# Editing a nanobody against a bacterial RNA methyltransferase

The target is a class I SAM-dependent RNA methyltransferase from Terriglobia, an enzyme of the kind that transfers a methyl group from S-adenosylmethionine to RNA. The binder is a nanobody, a single antibody domain that contacts its target largely through three loops, CDR1 to CDR3. Every structure and every binding outcome described here was computed; none was measured in a laboratory.

Target sequence: MVEGLVEEVVGEMAGETALDLYAGVGLFSLPLAKRFGKVTAVESNPSAVHDLQYNAAEHGVEVEAQRMQAEQYLGGLTAAPEVIVADPPRSGLGKNVTKHLARLKAPKLVLVSCDPATLARDLGALTAAGYGLKRMTVVDLFPQTFHVEVVAELGLG

Starting nanobody: QVQLVESGGGLVQAGGSLRLSCAVSGRTSNTLLSGWFRQAPGKEREFVATIFDEGDLPLYADSVKGRFTISRDTAKNMVFLQMNSLKIEDTALYYCAVIKRVYDPSIGRRRSRLYWGQGTQVTVSS

Modelled complex:
Amino acid sequence: MVEGLVEEVVGEMAGETALDLYAGVGLFSLPLAKRFGKVTAVESNPSAVHDLQYNAAEHGVEVEAQRMQAEQYLGGLTAAPEVIVADPPRSGLGKNVTKHLARLKAPKLVLVSCDPATLARDLGALTAAGYGLKRMTVVDLFPQTFHVEVVAELGLG
Amino acid sequence: QVQLVESGGGLVQAGGSLRLSCAVSGRTSNTLLSGWFRQAPGKEREFVATIFDEGDLPLYADSVKGRFTISRDTAKNMVFLQMNSLKIEDTALYYCAVIKRVYDPSIGRRRSRLYWGQGTQVTVSS
């Protein structure tokens, strides 16, 4: 089930630059690092960053970890990576993060959400800014516990 | 028990129209997202159109934009897909899906739950 989620998020994507916003312990960063030349992982929790770096070393991949909040990192970023992956908390991306994503105009965004209501608000902001929904997958990770994840892939235009 | 029943599929010539309907049992007030997905033979199930309850936001796959319209009738708990200008490549089994917030008595909390219909076949001929 978790392997299926990683496949839906990372899939066959490949390129030069990827950003894992809300990286946690590297669930998406590590697979991305096998397919992209440079992966930056943004995570504010110090122990999660430590675990991410340990996991990257153990799997023989390179990930540039940035211990920052997503809004702070994006606020200082002037050049968009080719893909941004975001698995935000239940509250979603929020206004400030979606504003920065709209400014940066990365050609591909992959959003992971456990809350369709907050996802709708984030998608509303991003589609108003020129993104189009290219793919949506609904993943039921743990049917007995009613854990539903939505994977939304967005592209410009 | 939440049940979804699709209808409105059938055989239609290219350029024609069909209207798919999905009857959803239960309360309309707990629906978070409604959508249509399709699966052609030998392919994976793909997104066609969704409408989020929050903001009444409709979203479409690029392949159907301008030809398909998702809508709903909340009073009747129905979801619709109006399909115009049908193409041979639209041939597929079309599924209705909803995400509802439901009370789970085993944990005493509300949770999101995914429900699928059994599908309705759309076949577009030349």

Residues are numbered sequentially along each chain, not by an antibody scheme.

In the starting model, the nanobody lay across a mostly greasy surface. Binder residues F47, F52, L57 and L59 covered target residues that included L119, A120, L123, L133 and M136, while L32 and I99 met the target's P116. Charged pairs sat around this patch: binder E54 with target R121, D62 with K134, and R101 with D115. The long CDR3 reached the target's F146 through D104, R111 and R113, and its L114 rested on V138. One awkward spot was binder E44, which lay near the target's E8, acid facing acid.

Each candidate below was compared with the parent sequence, meaning the best design up to that point.

## S112R and L114I

Both edits fell in CDR3, and together they were predicted to weaken binding. The parent sequence stayed as it was. S112 had made only light contact with the target's P116, F146 and V148. R112 reached C114 and D115 and hydrogen-bonded to the backbone of C114, but it also came close to the target's R90. I114 kept the contact with V138 and added V148. Like charges near R90 may have outweighed the new contacts, though the pair was not separated.

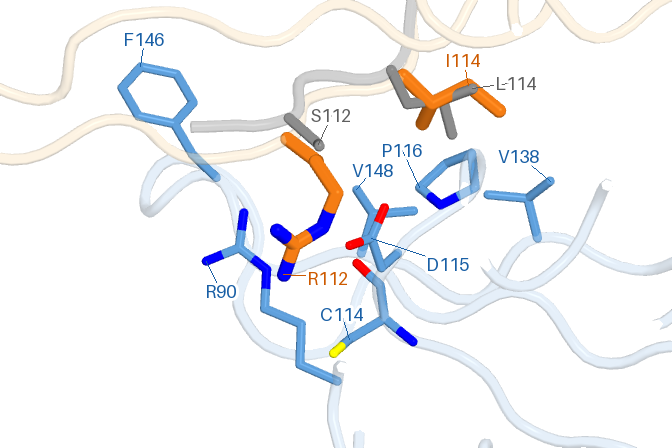
Close-up of S112R and L114I, with the old side chains in gray, the new ones in orange, and target residues R90, C114, D115, P116, V138, F146 and V148 in blue. Here and below, any dashes link polar atoms that lie close in one sampled model; the discussion ignores those that don't recur across predictions.

## T31I

This CDR1 edit was disfavored by the calculation, and the parent sequence was kept. Neither T31 nor I31 held a steady contact with the target. Elsewhere, binder I99 gained V138 while E54 lost its contact with A120. These small shifts do not clearly explain the result.

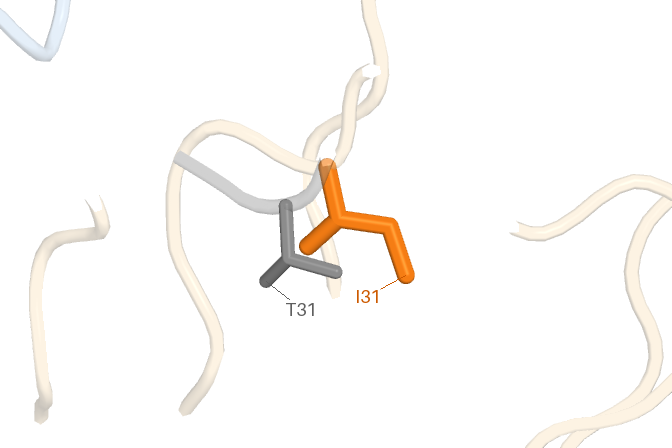
Close-up of T31I, where no target residue is close enough to be drawn.

## D104V

Predicted binding was stronger with this CDR3 edit, so V104 entered the parent sequence. Both side chains rested on the target's F146, and binder I99 also picked up V138. A likely reason is polarity: valine is nonpolar and suits an aromatic neighbor better than a charged aspartate does.

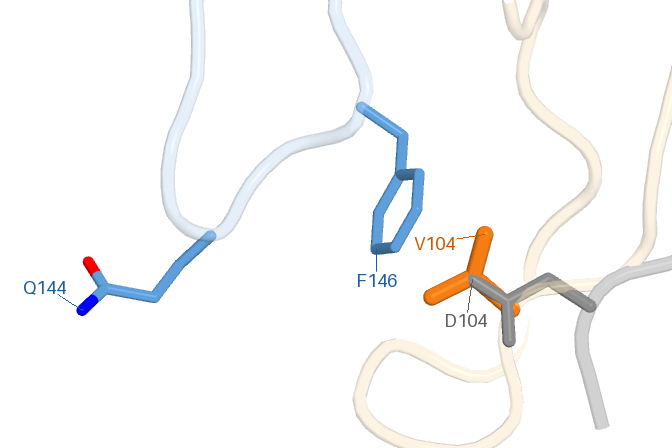
Close-up of D104V beside target residues Q144 and F146.

## D53V and R101P

With one edit in CDR2 and one in CDR3, this candidate had lower predicted affinity than the parent sequence, which was retained. Residue 53 had no steady target contact before or after. In the current parent model R101 lay near the target's R90, and P101 touched nothing steadily. Removing that like-charge approach might have been expected to help, and V102 and S112 even gained contacts with F146. The contacts therefore leave the loss unexplained.

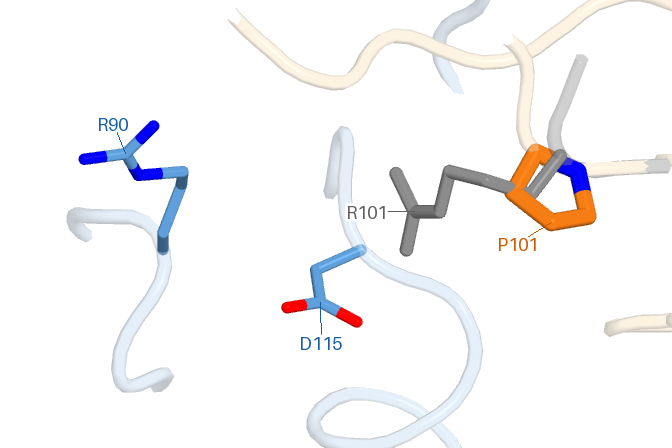
Close-up of R101P, with target residues R90 and D115.

## L33M and R110P

The calculation favored this pair, one edit in CDR1 and one in CDR3, and both were carried forward. L33 had brushed the target's M136; M33 lightly touched P116, M136 and V138. R110 had no steady contact, while P110 came lightly against R90. Elsewhere, V102 now rested on F146, and S112 formed a backbone-to-backbone hydrogen bond with it. Losing a positive charge in the neighborhood of R90 may have helped, but the two edits were never tested apart.

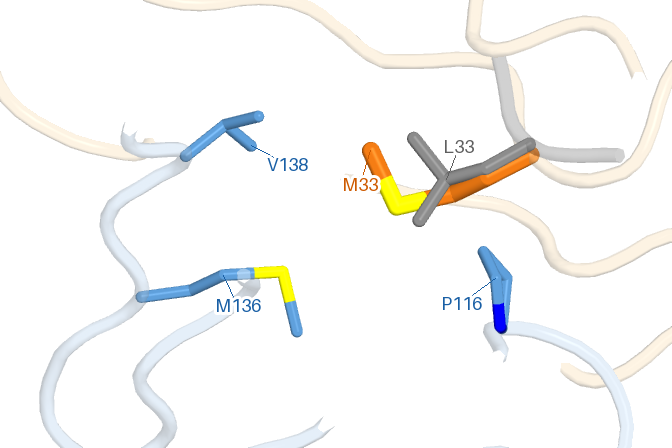
Close-up of L33M, with target residues P116, M136 and V138.

## E54D and R113W

Predicted binding was far weaker for this combination of a CDR2 and a CDR3 edit, and the parent sequence did not change. In the parent, E54 covered A117 and A120 and formed a salt bridge with the target's R121, while R113 lay against F146. The model of the edited complex was too uncertain to show what replaced those contacts. Aspartate keeps the charge but is shorter, and tryptophan is bulkier and uncharged; either change could have contributed.

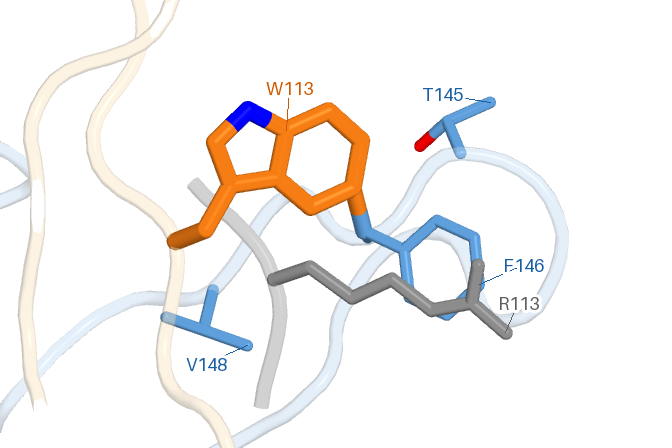
Close-up of R113W, with target residues T145, F146 and V148.

## R109E

Reversing the charge at this CDR3 position left predicted affinity about the same, so the edit was not adopted. R109 had no steady contact, and E109 only grazed the target's R90, although the backbone of neighboring P110 gained a hydrogen bond to R90. Opposite charges should attract, but so light a contact may have offered little.

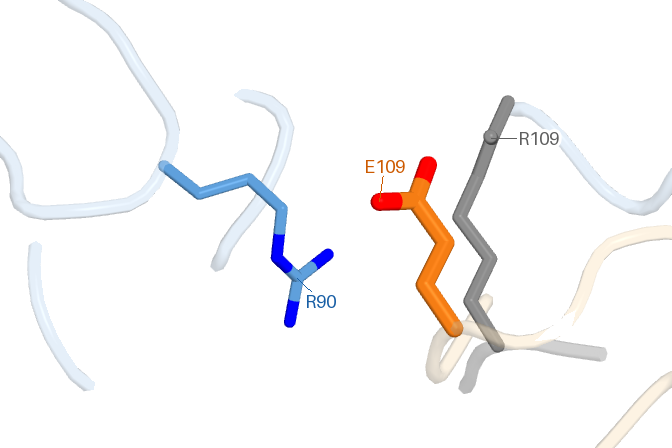
Close-up of R109E beside target residue R90.

## P58I and R109E

Here the same charge reversal was joined by a CDR2 edit, and the pair was predicted to strengthen binding. Both became part of the parent sequence. This time E109 formed a salt bridge with the target's R90. Residue 58 had no steady target contact as either proline or isoleucine, yet neighboring L57 gained G124, and S112 gained V148. Against that, F52 lost M136 and D62 lost its packing on K134. Because R109E alone had made no clear difference, the gain depended on P58I or on the two together; the contacts do not settle which.

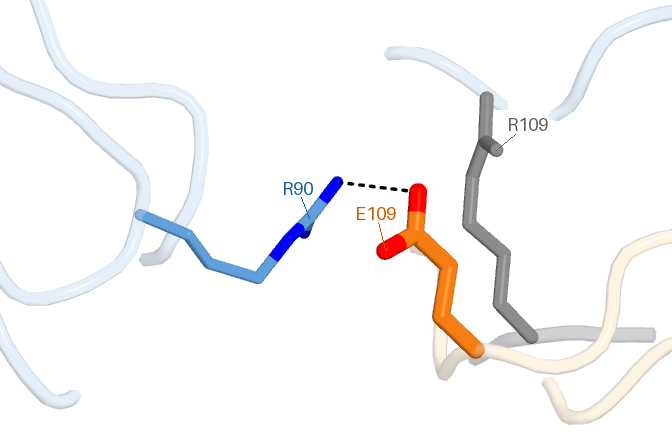
Close-up of R109E from the candidate that also carried P58I, with target residue R90.

## R101Q

This CDR3 edit made no appreciable difference to predicted binding, and the parent sequence was kept. R101 had formed a salt bridge with the target's D115, whereas uncharged Q101 had no steady contact. S112 also lost V148, while R111 gained a hydrogen bond to H147. The bridge to D115 seems to have counted for little in the model, perhaps because the new bond offset its loss.

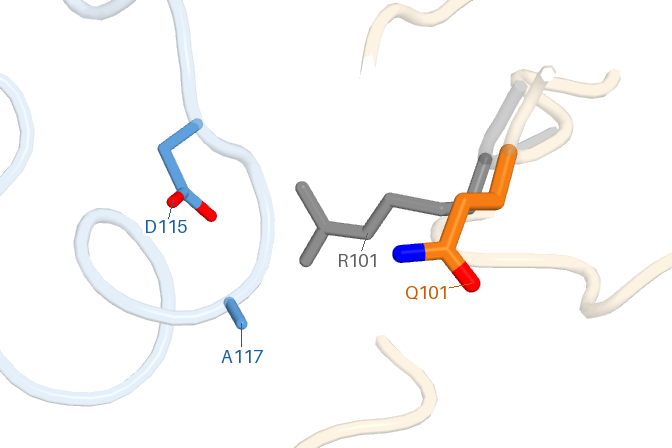
Close-up of R101Q, with target residues D115 and A117.

## E54D and R111K

Joining a CDR2 edit to one in CDR3, this candidate was predicted to bind more weakly than the parent sequence, which stayed in place. D54 lost the contacts with A117 and A120 and the salt bridge with R121. K111 still lay against F146 but no longer hydrogen-bonded to the backbone of T145. T50 and V102 also lost contacts, with M136 and F146 respectively. Aspartate's shorter side chain may explain the loss around R121, but the share owed to each edit is unknown.

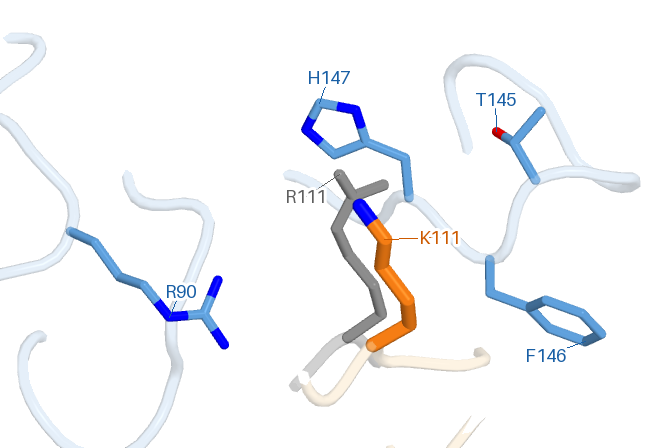
Close-up of R111K, with target residues R90, T145, F146 and H147.

## I99P

Predicted affinity fell sharply with this single CDR3 edit, and the parent sequence was left alone. I99 had rested on the target's P116 and V138. With proline there, the calculation gave no trustworthy placement of the nanobody. Proline is smaller than isoleucine and probably fills this greasy spot less well.

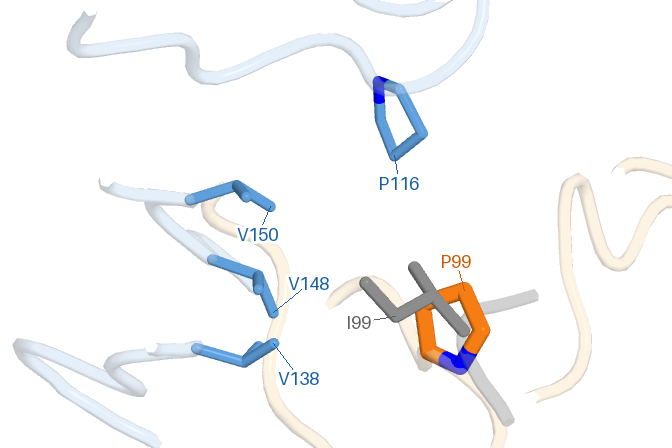
Close-up of I99P, with the variant laid onto the earlier design's pose beside target residues P116, V138, V148 and V150.

## L57M

The calculation disfavored this CDR2 edit, so leucine remained in the parent sequence. M57 touched the same target residues as L57 had: A120, L123 and G124. F52 and I99 gained contacts, but T50 lost M136 and E109 lost its salt bridge with R90. The local contacts do not account for the result; the loss of the charged pair at R90 may be part of it.

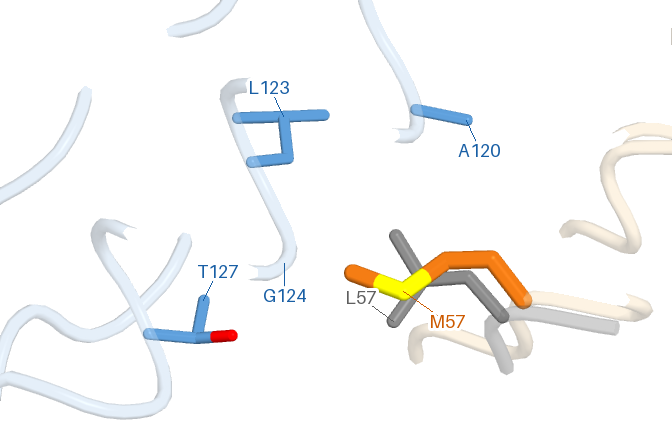
Close-up of L57M, with target residues A120, L123, G124 and T127.

## L57Y and V104T

Predicted binding was much weaker with these CDR2 and CDR3 edits, and neither was kept. Y57 held on to A120, L123 and G124 and even added hydrogen bonds to T127 and to the backbone of L123. T104, however, only skimmed F146, where V104 had rested firmly. L59 lost L123, and E109 again lost its salt bridge with R90. Both new side chains are more polar than the ones they replaced, which may suit these greasy surroundings poorly, but the edits were not separated.

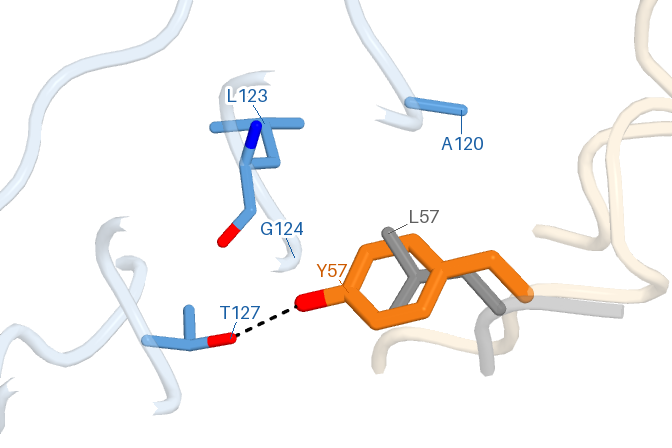
Close-up of L57Y, with target residues A120, L123, G124 and T127.

## L59Q

For this CDR2 edit, predicted affinity was about the same, and the parent sequence stood. L59 had covered the target's L123 and L133; Q59 kept only L133, while F52 regained M136. That regained contact may have balanced the loss, which would make this position fairly tolerant of a polar side chain.

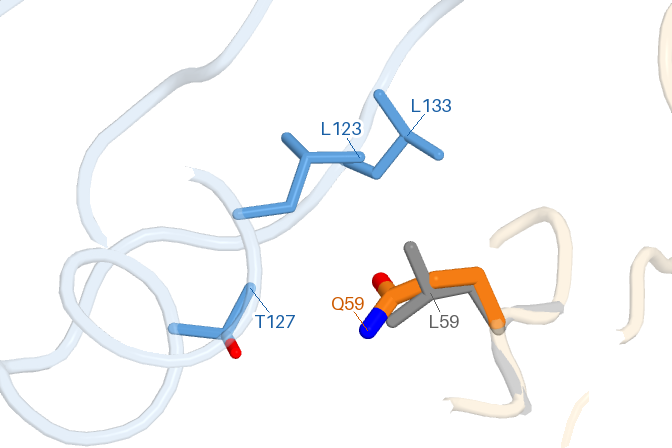
Close-up of L59Q, with target residues L123, T127 and L133.

## L57D and I107F

This pair, in CDR2 and CDR3, was predicted to weaken binding severely, and the parent sequence was not altered. D57 gave up L123 and G124 and only brushed A120 and R121, while E54 lost its packing on A120 and R121. F107 gained contact with T145 and F146, evidently without making up the difference. A charged side chain is a poor match for a nonpolar patch, which probably hurt at position 57.

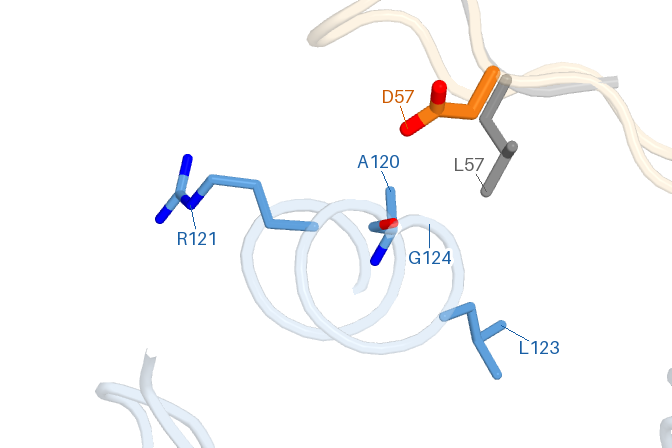
Close-up of L57D, with target residues A120, R121, L123 and G124.

## The best design

The best design overall was the candidate that added P58I and R109E. It also carried D104V, L33M and R110P, and its predicted binding was far stronger than that of the starting nanobody.

Final nanobody: QVQLVESGGGLVQAGGSLRLSCAVSGRTSNTLMSGWFRQAPGKEREFVATIFDEGDLILYADSVKGRFTISRDTAKNMVFLQMNSLKIEDTALYYCAVIKRVYVPSIGEPRSRLYWGQGTQVTVSS

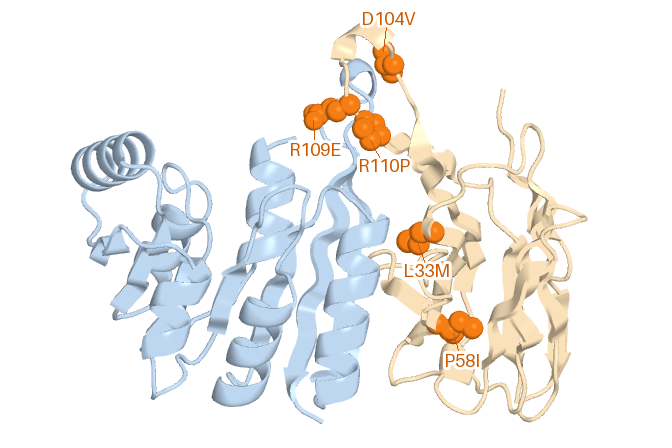
The whole final complex, with the target in pale blue, the binder in pale orange, and the side chains that differ from the start shown as orange spheres.

## What this target wants from a binder

The predictions favor a greasy center. Binder L57, set against A120, L123 and G124, is the best-tested position there: methionine was weaker on its own, and tyrosine and aspartate were much weaker, each alongside another edit. I99, against P116 and V138, also appears to need a nonpolar side chain that fills the space, and proline is best avoided. L32, F47 and F52 make similar contacts but were never varied. L59 looks more forgiving.

Around F146, the predictions favor a nonpolar side chain at position 104. Valine improved on aspartate, and threonine appeared only in a much weaker pair.

Charge matters at the edges. Glutamate at position 54 pairs with R121, and both candidates that shortened it to aspartate were weaker, though each carried a second edit. Near R90, an acid at position 109 is a reasonable choice, but it helped only alongside P58I. Adding an arginine at position 112 looks unwise, with the caveat that L114I came with it. The salt bridge from R101 to D115 seems dispensable, since glutamine did about as well.

Finally, T31I and P58I are reminders that residues without steady target contact can accompany real shifts in predicted binding, for reasons the contacts do not reveal.